# Side-chain replacements in a minibinder for a VOC domain-containing protein

The target was a VOC domain-containing protein from Actinomycetes.

Target sequence: MHRPIFVNLPVADVDRSRTFFTELGYTFNESFCNDTTLVVVLGDNLFAMLIQREVFDSFHPAQTADATKVKECVICLGVDSRDAVDALVERAIAAGGTAGDCEDEESMYGRSYNDPDGHSWQIFWFDTAADASDDISSRDPAAPAAP

Starting minibinder sequence: HRTFEEVLEEALAEGGEVDPEIVEEAREIMEELIKLYLEAMKARKAGDKKEIRRLKERHRKAVEAFEKIEKKASKPLAELVQLMINFVANVLFQ

The two are predicted to dock like this:
């Protein structure tokens, strides 16, 4: 079992990223934000650390991927309902992100978007009406983050 | 997104934090960890490997200080300090 997870992602412009994720309804851990780093709260112990590309490049000798040209990973985040999937993705598109794929199956609904730096985010809801074991709380960016 | 003051207030409101000395020690550790984080990001950008080693040693000392108080601190306070230790580790140990 792991706590926390940090998803470290390179971004071209921290202020642009802050505007974008604010419009999606996210909050930030301001204690660890600065002019080169934005810490997006995805949930309890779940963080995306958006790091100015030049600083990100300094962490490793390998080349940093350009997510506007290649797809390296997709970050999948669960939400509480079909409506929550739509609300978040519609805000992302209105904020200047681009629409990705949609998956509409009998027991699962998901939509993806790309953020301004090309990182892919899939927002999904899994119908757990037949599975009562799903008690993992999901955080809705449109609501205040829970401690 | 929670500040030190907010967590401290919640711990006191729950009746879990009873030792002012433990609260003060935790506050000092948290202040050092935030400072370490900012210095680590600067040192990484500059490629200053010697500074990174010095910051790793300061981080280790902060961890040792936390271990001395961990069992005496409230659960919310201990979890917050541990999270901050992990934030600093994320940038120091790449």
């Amino acid at each position: 079992m792991h706590r926390p997870i940090f998803v470290n992602l390179p971004v071209a412009d921290v202020d642009r990223s802050r505007t974008f994720f604010t419009e999606l309804g996210y909050t930030f851990n301001e204690s660890f934000c600065n002019d080169t780093t934005l810490v997006v709260v995805l949930g309890d112990n779940l963080f995306a650390m958006l790091i100015q590309r030049e600083v990100f490049d300094s962490f490793h000798p390998a080349q940093t991927a350009d997510a506007t040209k290649v797809k390296e990973c997709v970050i999948c985040l669960g939400v509480d309902s079909r409506d929550a999937v739509d609300a978040l993705v519609e805000r992302a598109i209105a904020a200047g992100g681009t629409a990705g794929d949609c998956e509409d199956e009998e027991s699962m609904y998901g939509r993806s978007y790309n953020d301004p730096d090309g990182h892919s985010w899939q927002i999904f809801w899994f119908d757990t009406a037949a599975d009562a074991s799903d008690d993992i709380s999901s955080r809705d960016p449109a609501a205040p983050a829970a401690p | 997104h929670r500040t030190f003051e907010e967590v401290l207030e919640e711990a006191l409101a729950e009746g879990g934090e009873v030792d002012p000395e433990i609260v003060e020690e935790a506050r000092e550790i948290m202040e050092e960890l935030i400072k370490l984080y900012l210095e680590a990001m600067k040192a990484r950008k500059a490629g200053d490997k010697k500074e990174i080693r010095r910051l790793k040693e300061r981080h280790r000392k902060a961890v040792e200080a936390f271990e001395k108080i961990e069992k005496k601190a409230s659960k919310p306070l201990a979890e917050l300090v541990q999270l901050m230790i992990n934030f600093v580790a994320n940038v120091l140990f790449q």

Every structure and binding effect here was computed rather than measured, so read each as a prediction.

## 1. Y37->F and M84->F

The variant with Y37->F in binder helix 2 and M84->F in helix 4 was predicted to bind far better than the start. The start could not be placed reliably on the target. Now binder F37 lay against target F32, T37 and M49, and binder F84 against target S31 and F32. Surrounding target F32 with nonpolar rings plausibly settled the binder, though neither replacement was tested alone. This variant became the running best.

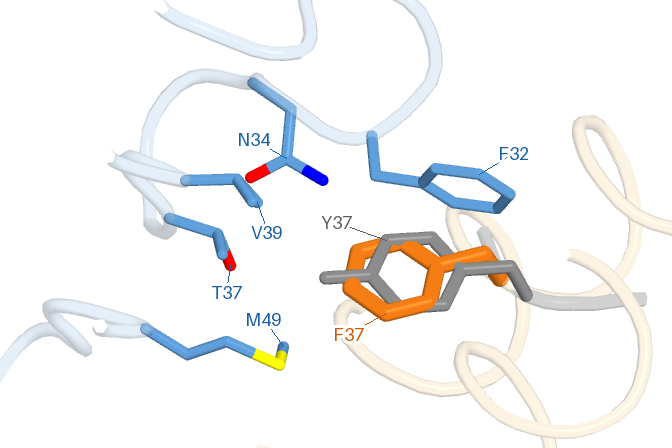
Y37->F is shown with the old side chain in gray, the new one in orange, and target F32, N34, T37, V39 and M49 in blue. The close-ups each come from a single predicted structure, whose polar contacts are dashed; only those that persist from model to model count as bonds in the text.

## 2. R2->A and I34->S

All told, the variant with R2->A in the N-terminal loop and I34->S in helix 2 had weaker predicted binding. Binder R2 had formed backbone hydrogen bonds with target F28 and E30, and binder I34 had rested against target S31 and F32. Neither new residue held a lasting contact. Either loss could have mattered, and both replacements were dropped.

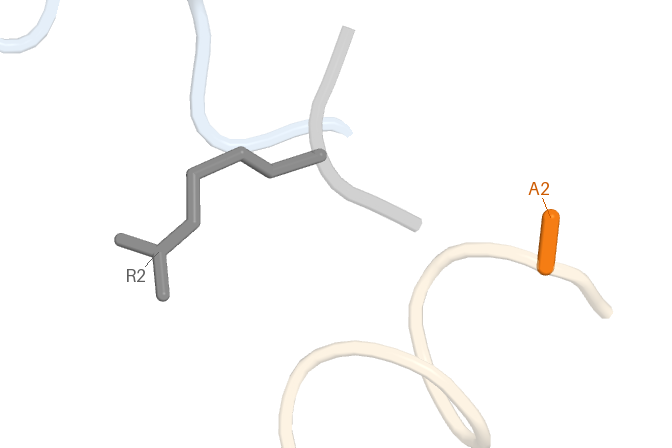
R2->A is shown with the old binder overlaid on the new pose and no target residue near enough to draw.

## 3. F84->Y and N86->Y

With F84->Y and N86->Y, both in helix 4, the modelled interface bound about as well as before. Binder Y84 kept target F32 but not S31, while binder Y86 met target P4 and F6, as asparagine had. Elsewhere, binder R44 gained a hydrogen bond to the target S58 backbone, and binder K45 gained a salt bridge with target D35 and contact with T36. These additions brought no clear advantage, and the running best stood.

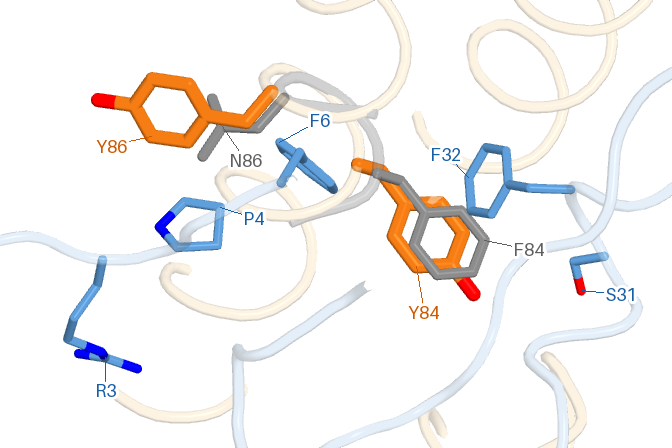
F84->Y and N86->Y appear with target R3, P4, F6, S31 and F32.

## 4. R2->H and V7->Q

Relative to the running best, R2->H in the loop and V7->Q in helix 1 improved predicted binding. Binder H2 kept the backbone bond to target E30 and lost the one to F28, but hydrogen-bonded to T27 and nestled against T27, F28 and V41. Binder V7 had made no consistent contact, whereas the longer, polar Q7 hydrogen-bonded to target N29 and S31. Either replacement might have helped, and both were carried forward.

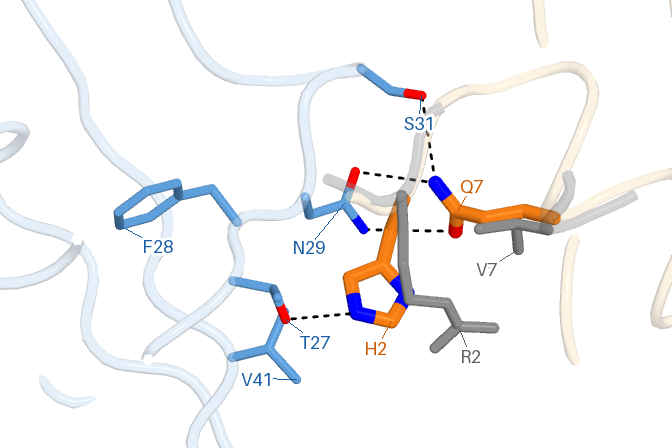
R2->H and V7->Q appear with target T27, F28, N29, S31 and V41.

## 5. F84->H and F87->V

The helix 4 variant with F84->H and F87->V was predicted to bind far worse. Binder F87 had spanned target F6, N29, F32, V39, F47 and M49, but valine reached only F6 and F32. Binder H84 lost target S31, and binder H2 and L83 lost target V41 and P4, respectively. Underfilling the largely hydrophobic site around binder position 87 was a likely cause, though the more polar H84 may have contributed. Neither replacement was kept.

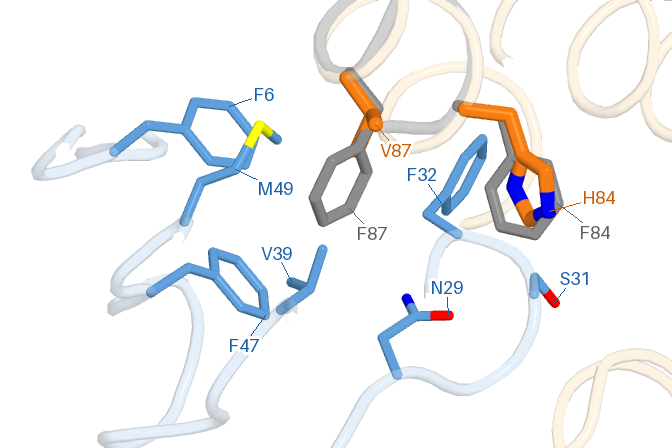
F84->H and F87->V appear with target F6, N29, S31, F32, V39, F47 and M49.

## 6. L38->N

All told, the L38->N variant, altered in helix 2, bound more strongly in the prediction. Leucine had simply leaned against target N34, whereas asparagine hydrogen-bonded to it. An amide probably suited this polar loop residue better than a hydrocarbon did. N38 joined the running best.

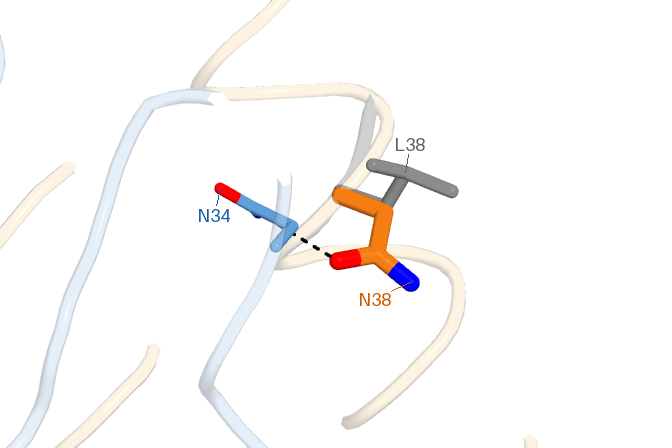
L38->N is shown beside target N34.

## 7. N90->L

With N90->L in helix 4, the modelled interface bound worse. Binder N90 had touched target F6 and hydrogen-bonded to target N8. Leucine kept F6 and reached target M49 but could not form that bond. Binder N86 also lost target P4, and binder F87 lost target N29. The added nonpolar contact apparently failed to repay these losses, so N90 stayed.

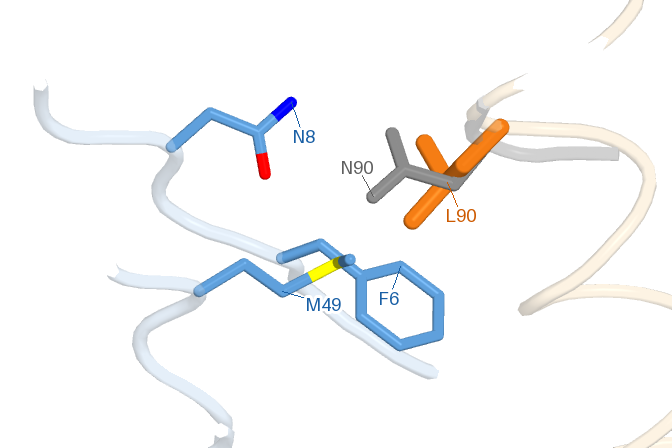
N90->L appears with target F6, N8 and M49.

## 8. Q7->F

Compared with the running best, Q7->F in helix 1 reduced predicted binding. The ring lay against target N29 but could not reproduce glutamine's hydrogen bonds to N29 and S31. A new contact between binder M41 and target F59 did not compensate. This single replacement suggested that the target loop favored a hydrogen-bonding partner here, and Q7 was retained.

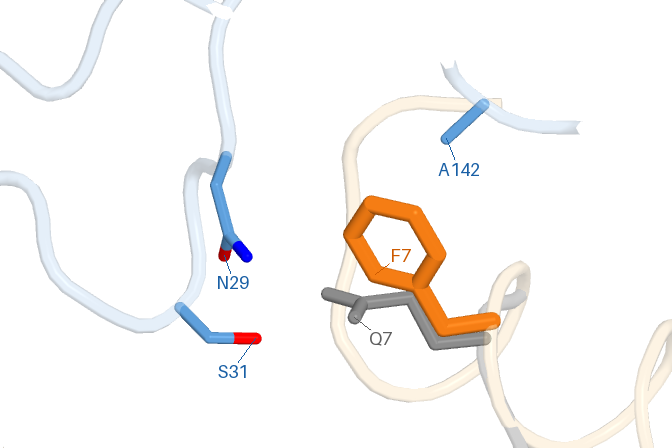
Q7->F appears with target N29, S31 and A142.

## 9. H1->G and H2->E

The loop variant with H1->G and H2->E was predicted to bind about the same. Binder H1 had no stable contact, and G1 only grazed target T27, F28 and E30. Binder E2 gave up histidine's contacts with target T27 and V41 but formed backbone hydrogen bonds with F28 and E30. The backbone may therefore have mattered more than the side chain here. The running best was unchanged.

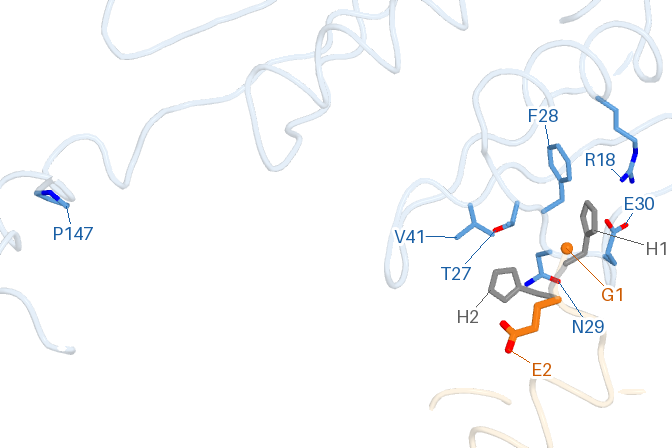
H1->G and H2->E appear with target residues including T27, F28, E30 and V41.

## 10. F87->M

Overall, the F87->M variant in helix 4 showed little difference in predicted binding. Methionine still reached target F6, N29, F32, V39 and F47, missing only M49. Binder M41 gained target I51, while binder L83 lost target P4. A long, flexible hydrophobic side chain seemed able to stand in for the ring, but F87 remained in the running best.

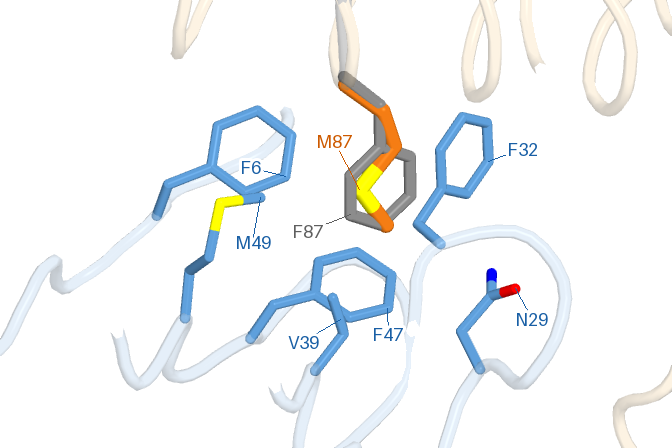
F87->M appears with target F6, N29, F32, V39, F47 and M49.

## 11. N38->L and R44->W

For the helix 2 variant with N38->L and R44->W, the computed interface bound about equally well. Binder L38 still touched target N34 but lost the hydrogen bond. Binder W44 lay against target S58 and F59, as arginine had, and added a backbone hydrogen bond with S58, while binder V91 lost F59. Since L38->N alone had helped, tryptophan may have offset the reversal, but it was never tested separately. Neither replacement was adopted.

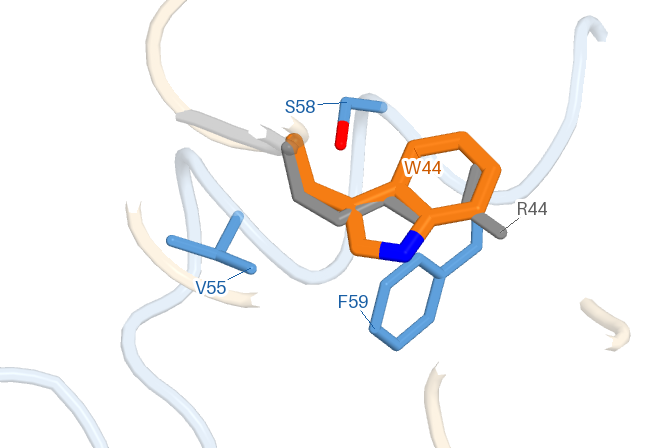
R44->W appears with target V55, S58 and F59.

## 12. L33->K and F37->W

Relative to the running best, L33->K and F37->W in helix 2 lowered predicted binding. Binder position 33 only brushed target F32, before and after. Binder W37 kept target F32, T37 and M49 and added a hydrogen bond to the F32 backbone. However, binder I34 lost F32, and binder M41 traded target V55 for T37. The larger ring may have disturbed its neighbors, although a cost from lysine could not be excluded. Both were discarded.

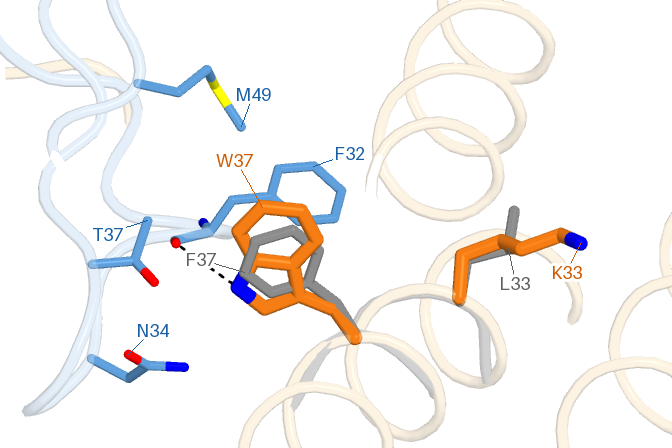
L33->K and F37->W appear with target F32, N34, T37 and M49.

## 13. Q7->Y and F87->Y

The variant with Q7->Y in helix 1 and F87->Y in helix 4 was predicted to bind far worse. Binder Y7, like F7 earlier, touched target N29 without hydrogen-bonding to N29 or S31. Binder Y87 kept all of phenylalanine's partners and added a hydrogen bond to target N29, while binder F84 lost target S31. Losing glutamine's bonds probably explained part of the drop. A hydroxyl in a mostly nonpolar site may have deepened it, though the contacts did not establish that. The running best stood.

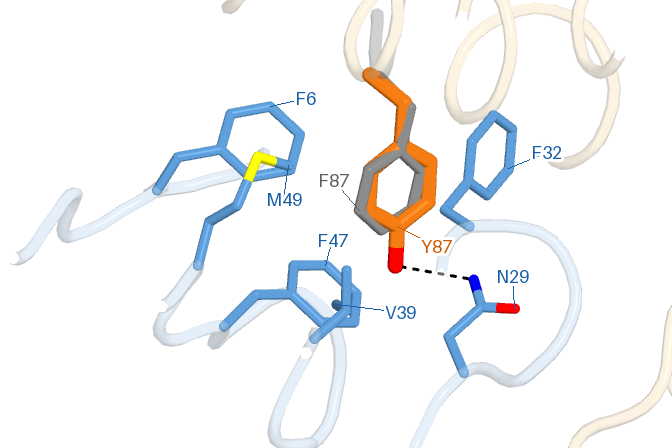
F87->Y appears with target F6, N29, F32, V39, F47 and M49.

## 14. H2->V and F37->I

All told, the variant with H2->V in the loop and F37->I in helix 2 had far weaker predicted binding. Binder V2 made only backbone bonds to target F28 and E30, as the tolerated E2 had. Binder I37 kept target F32 but lost T37 and M49. Binder Q7 also lost its bond to target N29, and binder I34 and M41 lost target F32 and V55, respectively. Removing the ring was thus the likelier cause, though it was not isolated. Neither replacement was kept.

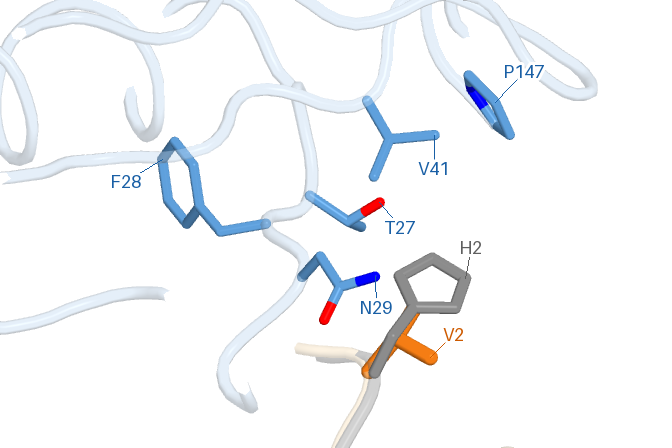
H2->V appears with target T27, F28, N29, V41 and P147.

## 15. H2->M

With H2->M in the loop, the modelled interface bound much as before. Methionine lost target T27, kept V41 and formed backbone hydrogen bonds with F28 and E30. This again suggested that histidine's side chain was dispensable, and the running best was unchanged.

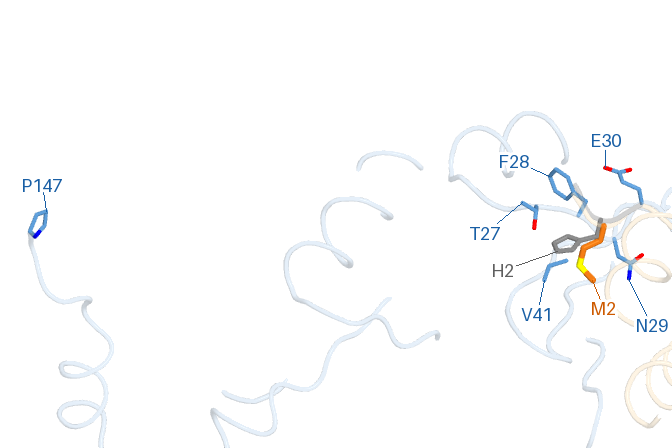
H2->M appears with target T27, F28, N29, E30, V41 and P147.

## The best design and what the predictions favored

The best design overall was variant 6, carrying R2->H, V7->Q, Y37->F, L38->N and M84->F. It had a confidently modelled interface and was predicted to bind far better than the start.

Final sequence: HHTFEEQLEEALAEGGEVDPEIVEEAREIMEELIKLFNEAMKARKAGDKKEIRRLKERHRKAVEAFEKIEKKASKPLAELVQLFINFVANVLFQ

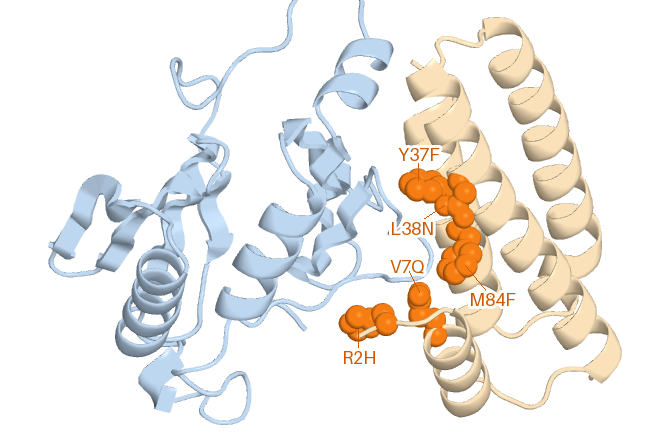
The final complex is shown with the target in pale blue, the binder in pale orange, and side chains that differ from the start as orange spheres.

The predictions favored a hydrophobic center around target F32, supplied by binder I34, F37, F84 and F87. Phenylalanine at binder position 37 fared better than tyrosine, tryptophan or isoleucine, always in paired replacements. Position 84 appeared to accept phenylalanine or tyrosine. Position 87 suited a large nonpolar side chain, phenylalanine or methionine, that reached target V39 and F47.

Around that center, the predictions favored hydrogen-bonding amides, each supported by a single replacement: binder Q7 for target N29 and S31, binder N38 for target N34, and binder N90 for target N8. Binder position 2 tolerated histidine, glutamate or methionine, all of which kept a backbone bond to target E30.

The clearest change to avoid was exchanging those amides for nonpolar side chains. With less certainty, the predictions also argued against shrinking binder positions 34, 37 or 87, or enlarging the ring at position 37.